# Designing an antibody Fv against an SMI1-KNR4 protein

The target is the SMI1-KNR4 cell-wall protein of Pontibacter lucknowensis, or possibly one domain of it: MGLKCEGSTIESIEKEQNKRGIRLPKAYKDFLRVCGEGAAQLFCGDVIELRHLDYINDSGRETYEAAFGQKCPSNIFFILEHHGYSYCYFKLNDGDNPDLYLLVYGDEVTNELFGKIDHLLDYKIGLLKK

The starting Fv, with heavy (HC) and light (LC) chains each numbered sequentially: VH: EVKLLESGPGLVQPSQTLSLTCTVSGFSLTRFGVSWVRQPPGKGLEWIAAIYRRGRKDYNSALKSRLSINRDTSKSQVFLKMNSLQTEDTAIYFCTRDGPGGIAYYWGPGTMVTVSS VL: DIQMTQSPPSLSASLGDKVTITCQASQDVFQYLAWYQQKPGKAPRQLIRYASKLDLGTPSRFSGSGSGRDFSFSISNVASEDIASYYCLQESGPPTFGAGTKLEIK

Predicted complex (target, then binder):
Amino acid sequence: MGLKCEGSTIESIEKEQNKRGIRLPKAYKDFLRVCGEGAAQLFCGDVIELRHLDYINDSGRETYEAAFGQKCPSNIFFILEHHGYSYCYFKLNDGDNPDLYLLVYGDEVTNELFGKIDHLLDYKIGLLKK
Amino acid sequence: EVKLLESGPGLVQPSQTLSLTCTVSGFSLTRFGVSWVRQPPGKGLEWIAAIYRRGRKDYNSALKSRLSINRDTSKSQVFLKMNSLQTEDTAIYFCTRDGPGGIAYYWGPGTMVTVSS
Amino acid sequence: DIQMTQSPPSLSASLGDKVTITCQASQDVFQYLAWYQQKPGKAPRQLIRYASKLDLGTPSRFSGSGSGRDFSFSISNVASEDIASYYCLQESGPPTFGAGTKLEIK
């Protein structure tokens, strides 16, 4: 690939899991071990780093509640944020490779199945090669 | 219907502080943010600042030391201040509504600011 | 800030031509690019978002393509109402415009 990524340590991922009392899916932990501290070329402009998960989830939960008028389910976990309008999330305890959803809070709110975590990575890589 | 309207002083002197107000209607500032864009006469567009729906702010890096953007969500107003004005700050100033996929489908009509002695 | 290099600075076309304008970003902006039209004396109008998605009311003869750092905007079957300046805008980081392209009809 030639992309420059900085991965999160196993210890930092376990710290986040313990802090939140959750178990993250294997596919997301694998992503974090490769790019959890940044992949500037791949995710420029998106907030995706492990160290920003508090921000990403606080922002995502507030936006979900604004969009749907109901409390955000506790099993929804946000992993990507762009300018307070676009978010990716998966459901906790939904297997080792859960579905990703794309929430867009615009004039029309959309909340659609995007794919899997590896599909997101392949999609972003495909944009760079074009 | 979404509307944005800029208001400002028109003519200001060098070294003074510019104060602009964008009054919005048809949407809440807690739902969509606002950007300021300027255009010097006969020249291109220059984005200068934004305040996003959740209150985060971005500034054009070349102007950042002179800029302040704020809002009053209850009055549906966004404020731009620019210190230490110079003649090259002469421009039409637009406010725009931000959103996913572009800073604006919606623009105000713009307000002319002339910086001259 | 991300620099956007837009080409050409001006363009002269005949009615019915296809014209193409390009923008190149100094770093990857992925799909976070929009195209604007500005007619003389008017505020800009967004034509395209997410590099290629036509906004509501944008005629189908307008198109956008590209991703990453290299983007193109095309008008097929150029009409007299297309006389305007055109700008790209990246929104990956803090927004920045390209310098613009002035389209004239000869």
């Amino acid at each position: 690939m030639g992309l420059k990524c900085e991965g999160s340590t196993i210890e930092s991922i376990e710290k986040e899991q313990n802090k939140r009392g959750i178990r993250l899916p294997k596919a997301y932990k694998d992503f974090l071990r490769v790019c959890g501290e940044g992949a500037a070329q791949l995710f420029c402009g998106d907030v995706i780093e492990l160290r920003h998960l508090d921000y990403i989830n606080d922002s995502g939960r507030e936006t979900y509640e604004a969009a749907f008028g109901q409390k955000c389910p506790s099993n929804i976990f946000f992993i990507l944020e762009h300018h307070g309008y676009s978010y990716c999330y998966f459901k906790l305890n939904d297997g080792d490779n859960p579905d990703l959803y794309l929430l867009v809070y615009g004039d029309e709110v959309t909340n659609e199945l995007f794919g899997k975590i590896d599909h997101l990575l392949d999609y972003k890589i495909g944009l760079l090669k074009k | 219907e979404v509307k944005l309207l800029e208001s400002g002083p028109g003519l200001v002197q060098p070294s003074q502080t510019l104060s602009l107000t964008c009054t919005v209607s048809g949407f809440s500032l807690t739902r969509f943010g606002v950007s300021w864009v300027r255009q010097p006469p006969g020249k291109g567009l220059e984005w200068i600042a934004a305040i996003y729906r959740r209150g985060r702010k971005d500034y054009n890096s070349a102007l950042k030391s002179r800029l302040s953007i704020n809002r009053d969500t209850s009055k549906s107003q966004v404020f731009l201040k620019m210190n230490s004005l110079q003649t090259e700050d002469t421009a039409i100033y637009f406010c725009t509504r931000d959103g996913p996929g572009g800073i604006a489908y919606y623009w105000g009509p713009g307000t002319m600011v002339t910086v001259s002695s | 800030d991300i620099q956007m290099t837009q080409s050409p600075p001006s363009l002269s076309a005949s009615l019915g031509d296809k014209v193409t304008i390009t923008c190149q970003a100094s770093q990857d902006v992925f799909q976070y690019l929009a195209w604007y039209q500005q007619k003389p004396g008017k505020a800009p109008r967004q034509l395209i978002r997410y590099a290629s998605k036509l906004d509501l009311g944008t005629p189908s003869r307008f198109s956008g393509s590209g991703s990453g750092r290299d983007f193109s905007f095309s008008i097929s079957n150029v009409a007299s109402e297309d006389i305007a300046s055109y700008y790209c805008l990246q929104e990956s980081g803090p927004p920045t415009f390209g310098a613009g392209t002035k389209l004239e009809i000869k």

Every structure and binding outcome here is a prediction, with no measurement behind it.

## 1. LC Asp28

The first design has leucine in place of LC Asp28, a CDR-L1 residue resting against target Leu128. Under this substitution, the interface is predicted to become stronger. Leucine keeps the contact, and its nonpolar side chain probably suits that neighbour better than a carboxylate does. This becomes the working design.

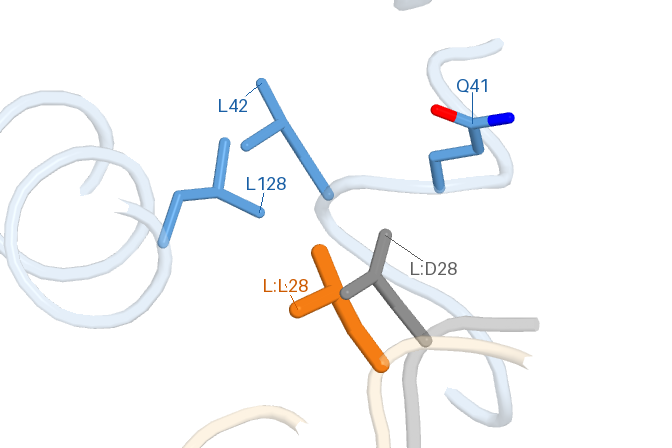
Leucine in place of LC Asp28 near target Gln41, Leu42 and Leu128, with the old side chain gray, the new orange and the target blue. These views use one predicted model apiece and draw its polar contacts as dashes; the text goes by what most predictions agree on, which may be fewer bonds.

## 2. HC Arg53

Tyrosine goes in place of HC Arg53 in CDR-H2. The arginine forms a salt bridge with target Glu62, hydrogen-bonds to Thr63 and the Gly84 backbone, and lies against Tyr85 and Tyr105. Relative to the working design, tyrosine is predicted to be detrimental to binding. Only the Thr63 bond survives, presumably because a rigid, neutral ring cannot match arginine's charge and multiple donors. Arginine stays.

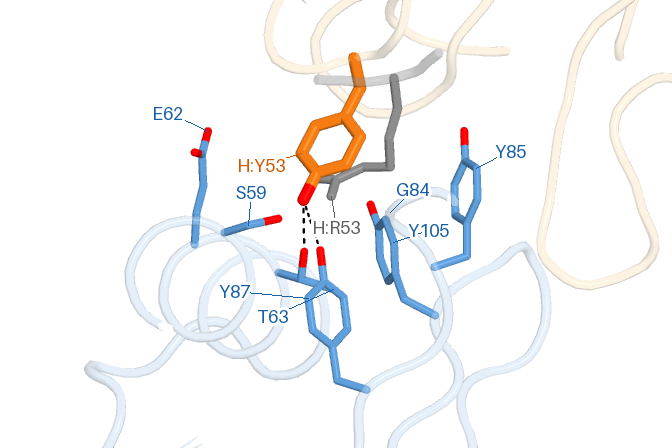
Tyrosine in place of HC Arg53, with target Glu62, Thr63, Gly84, Tyr85 and Tyr105.

## 3. LC Phe30

Here tyrosine stands in place of LC Phe30, which nestles against target Leu42, Lys124 and Leu127. The computed effect on binding is neutral. Tyrosine keeps all three contacts and hydrogen-bonds to the Leu42 backbone, perhaps only repaying the cost of taking its hydroxyl out of water. The working design is unchanged.

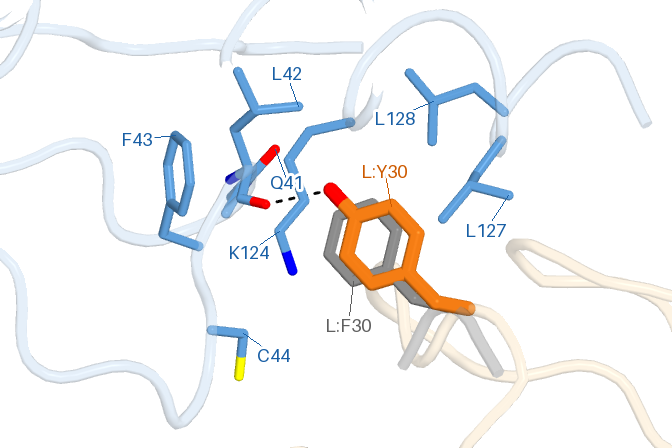
Tyrosine in place of LC Phe30, with target Leu42, Lys124 and Leu127.

## 4. LC Gln31

This design has asparagine in place of LC Gln31, which only grazes target Tyr123 and Leu127. Honestly, the prediction looks like a wash. The shorter amide settles against Leu127 but adds no hydrogen bond, suggesting a peripheral position. Glutamine remains.

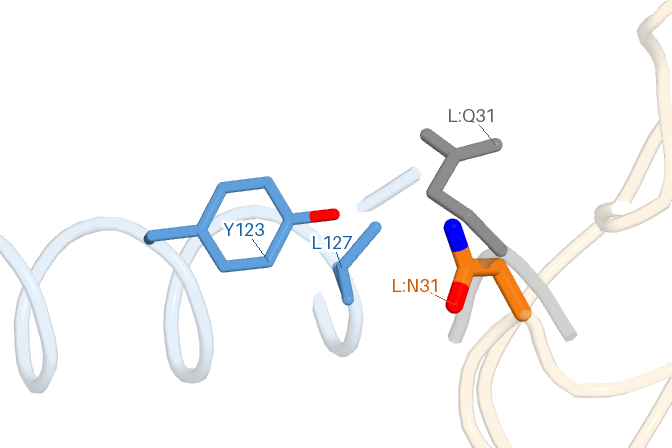
Asparagine in place of LC Gln31, with target Tyr123 and Leu127.

## 5. HC Arg56

Threonine goes in place of HC Arg56, a CDR-H2 residue brushing target Tyr55 and His83. The modelled interface becomes neither stronger nor weaker. Threonine makes no lasting contact, so the arginine probably contributes little. The substitution is not kept.

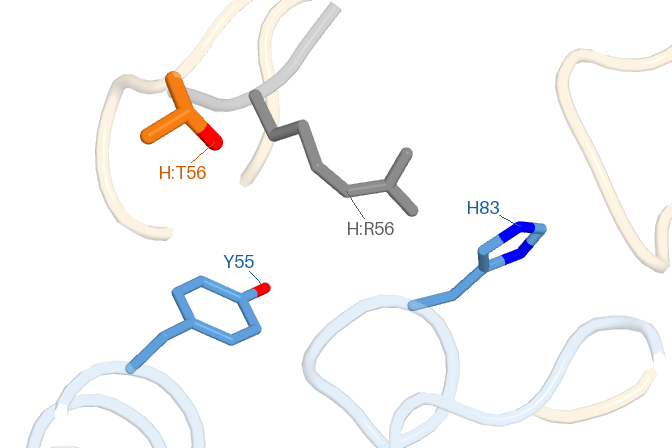
Threonine in place of HC Arg56, with target Tyr55 and His83.

## 6. LC Tyr32

Next comes histidine in place of LC Tyr32, whose ring sits against target His82. This is likely neutral for predicted binding. Histidine preserves the contact, so either flat ring seems to serve. Tyrosine stays.

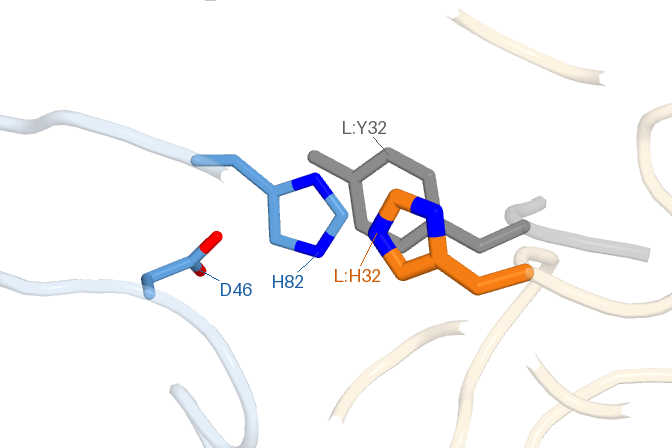
Histidine in place of LC Tyr32, with target Asp46 and His82.

## 7. HC Arg53 and HC Arg56

This design combines serine in place of HC Arg53 with methionine in place of HC Arg56. The first arginine engages target Glu62, Thr63, Gly84, Tyr85 and Tyr105, while the second skims Tyr55 and His83. The predicted effect on binding is strongly negative. The complex has no reliable modelled arrangement, so new contacts cannot be read. Designs 2 and 5 point toward the loss of HC Arg53, though this pair does not isolate it. Both substitutions are dropped.

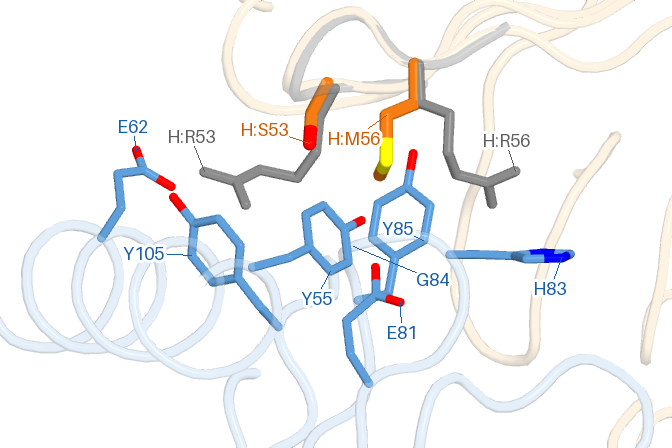
Serine in place of HC Arg53 and methionine in place of HC Arg56, overlaid on the working design's pose near target Tyr55, Glu62, His83 and Tyr85.

## 8. LC Phe30

Now glutamine goes in place of LC Phe30, the ring touching target Leu42, Lys124 and Leu127. The modelled mutant looks like an improvement. Glutamine retains the Leu127 contact and hydrogen-bonds to the target Gln41 backbone, while LC Tyr32 gains a bond to target Asp46. Tyrosine also reached the backbone without benefit, so the advantage may lie in a slimmer, more flexible polar side chain. Glutamine joins the working design.

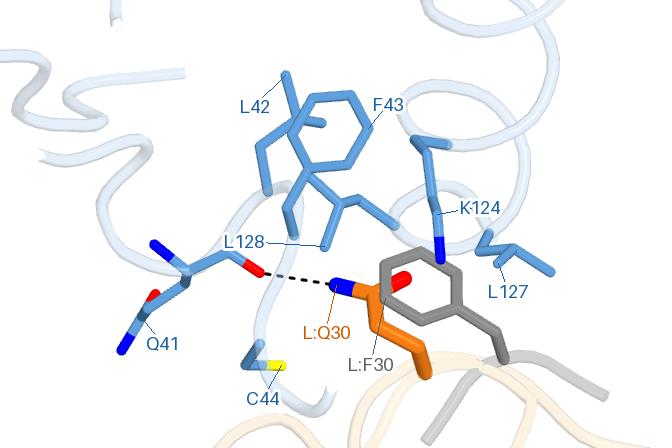
Glutamine in place of LC Phe30, with target Gln41, Leu42, Lys124 and Leu127.

## 9. HC Arg53

Alanine goes in place of HC Arg53, which in the current model bonds to target Thr63 and the Gly84 backbone and leans on Tyr85 and Tyr105. The interface is expected to become much weaker. No trustworthy binding geometry emerges. A methyl group offers neither reach nor hydrogen bonds, and this lone substitution suggests that the arginine anchors the complex. Arginine is retained.

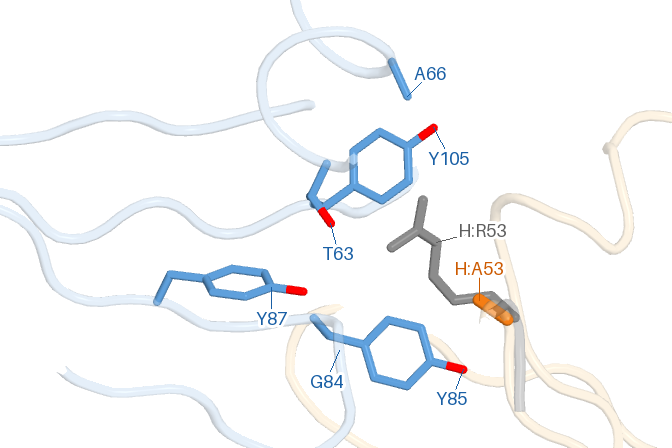
Alanine in place of HC Arg53, with target Thr63, Gly84, Tyr85 and Tyr105.

## 10. HC Gly33

This design has tyrosine in place of HC Gly33, a CDR-H1 residue whose backbone hydrogen-bonds to target Tyr85. It is predicted to be highly detrimental to binding. The new ring finds no stable partner, and HC Arg53, Asp98 and Pro100 all lose their packing against target Tyr85. New contacts with target His83 and Tyr87 do not compensate. The bulky ring probably crowds Tyr85 out of position, and glycine stays.

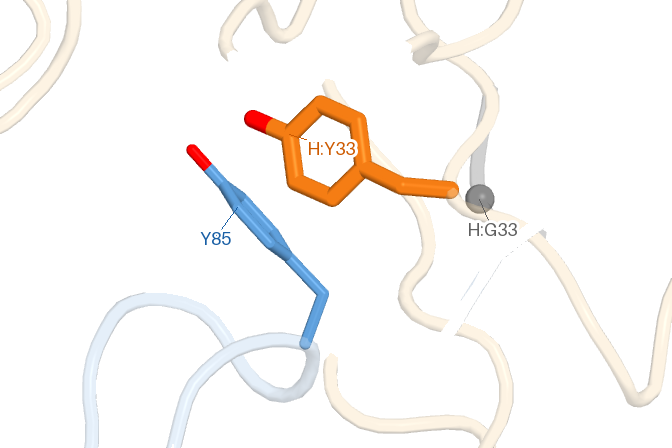
Tyrosine in place of HC Gly33, with target Tyr85.

## 11. HC Arg53 and HC Arg97

Phenylalanine in place of HC Arg53 comes with asparagine in place of HC Arg97. The former arginine contacts target Thr63, Gly84, Tyr85 and Tyr105; the latter, in CDR-H3, forms a salt bridge with target Asp107. The computed effect on binding is sharply negative. The docking is too uncertain to show contacts. Other replacements of HC Arg53 already fare poorly, so the importance of HC Arg97 remains unresolved. Neither substitution is kept.

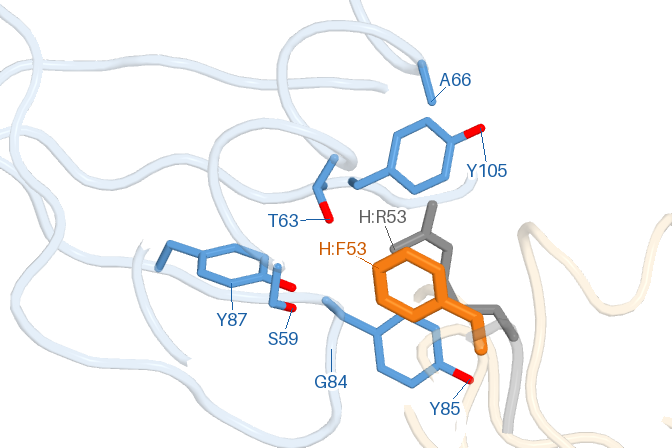
Phenylalanine in place of HC Arg53, with target Thr63, Gly84, Tyr85 and Tyr105.

## 12. LC Gln31

Lysine goes in place of LC Gln31, which now rests on target Leu127. In the prediction, this looks like an even trade. Lysine has no persistent contact, and neighbouring contacts come and go. As with asparagine, the position appears tolerant. Glutamine remains.

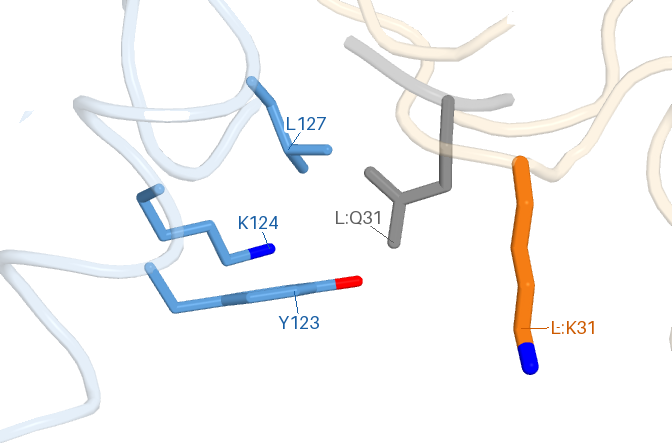
Lysine in place of LC Gln31, with target Tyr123, Lys124 and Leu127.

## 13. HC Gly33 and LC Glu91

This design pairs asparagine in place of HC Gly33 with serine in place of LC Glu91, in CDR-L3. Both original residues hydrogen-bond through their backbones, glycine to target Tyr85 and glutamate to target His83. Under these substitutions, the interface is predicted to become much stronger.

Asparagine keeps the Tyr85 bond, packs against that ring and adds a bond to the His83 backbone. Serine only brushes target His82 and His83. Nearby, HC Arg31 gains a bond to the target Tyr105 backbone, and the HC Asp98 backbone gains one to target Tyr85. A compact amide plausibly fits where tyrosine cannot, but removing the glutamate may also help, and the credit cannot be divided. Both enter the working design.

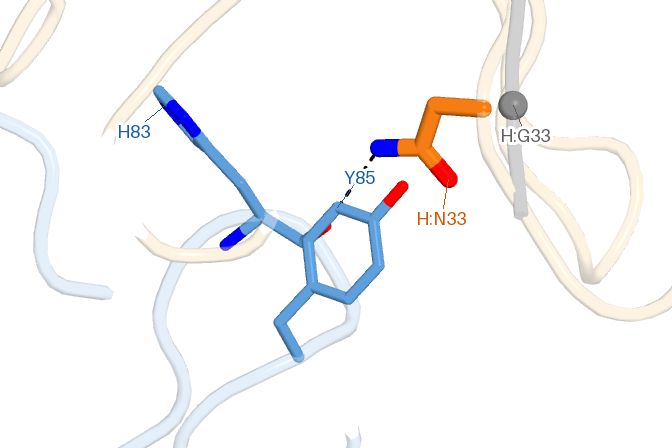
Asparagine in place of HC Gly33, with target His83 and Tyr85.

## 14. LC Ser92

Threonine goes in place of LC Ser92, which lightly touches target Cys44, Gly45, His82 and His83. Relative to the working design, it is expected to be neutral for binding. Threonine packs against Cys44, apparently too modest an addition to matter. Serine stays.

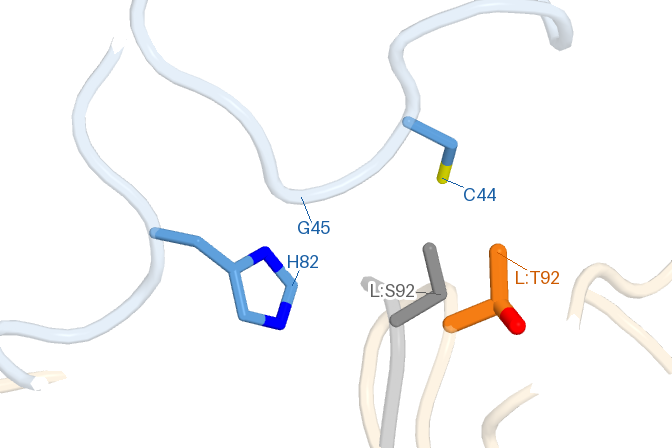
Threonine in place of LC Ser92, with target Cys44, Gly45 and His82.

## 15. HC Arg31

Here phenylalanine stands in place of HC Arg31 in CDR-H1. The arginine hydrogen-bonds to the backbones of target Tyr105 and Gly106, and also bonds to and lies along the Tyr105 side chain. The predicted effect on binding is strongly negative. Phenylalanine packs against target Ala66 and Tyr105 but makes none of those bonds, and HC Arg53 loses its salt bridge to target Glu62. Packing alone seems a poor replacement for the polar network. Arginine is kept.

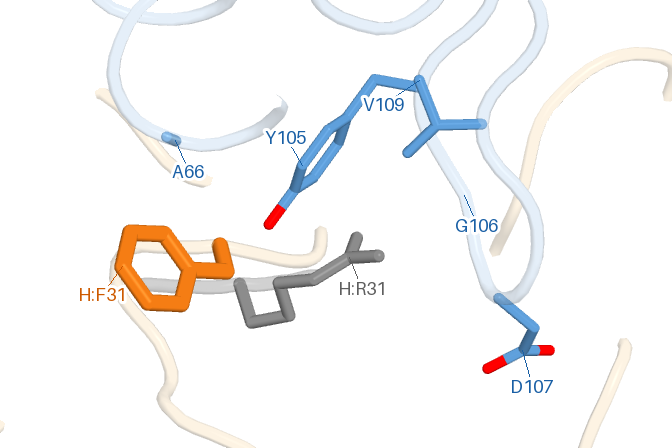
Phenylalanine in place of HC Arg31, with target Ala66, Tyr105 and Gly106.

## What this target wants

Design 13 is the best overall, carrying HC Asn33 and LC Leu28, Gln30 and Ser91. It is predicted to bind far better than the start, with a confidently modelled interface.

Its sequence is: VH: EVKLLESGPGLVQPSQTLSLTCTVSGFSLTRFNVSWVRQPPGKGLEWIAAIYRRGRKDYNSALKSRLSINRDTSKSQVFLKMNSLQTEDTAIYFCTRDGPGGIAYYWGPGTMVTVSS VL: DIQMTQSPPSLSASLGDKVTITCQASQLVQQYLAWYQQKPGKAPRQLIRYASKLDLGTPSRFSGSGSGRDFSFSISNVASEDIASYYCLQSSGPPTFGAGTKLEIK

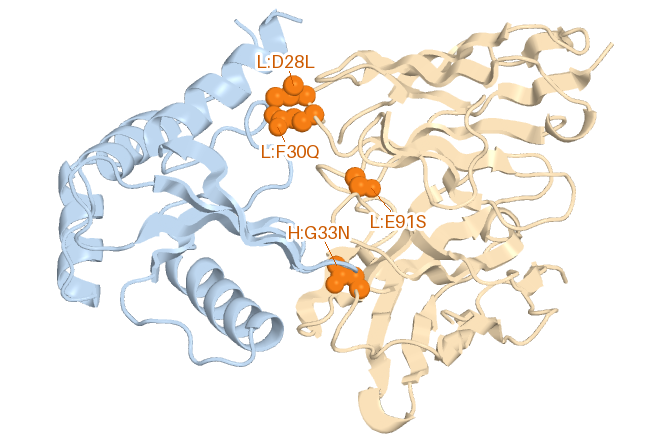
The whole final complex, with the target pale blue, the binder pale orange and side chains that differ from the start as orange spheres.

The predictions favor arginine at HC 31, bonding to target Tyr105 and Gly106, and at HC 53, reaching target Glu62, Thr63 and Gly84. Beside target His83 and Tyr85, they favor a compact asparagine at HC 33, though it is tested only alongside LC Ser91. HC Arg54 and Arg97 form salt bridges with target Glu62 and Asp107, and HC Phe32 and Pro100 pack around target Tyr85 and Gly106, but none is tested alone.

On the light chain, the predictions favor nonpolar leucine at 28 against target Leu128 and flexible, polar glutamine at 30, which in the final model bonds to target Lys124 and the Leu42 backbone. LC 31, 32 and 92 and HC 56 tolerate the single substitutions tried, without gain. The changes to avoid, by these predictions, are aromatic rings at HC 31, 33 or 53, and shortening HC Arg53.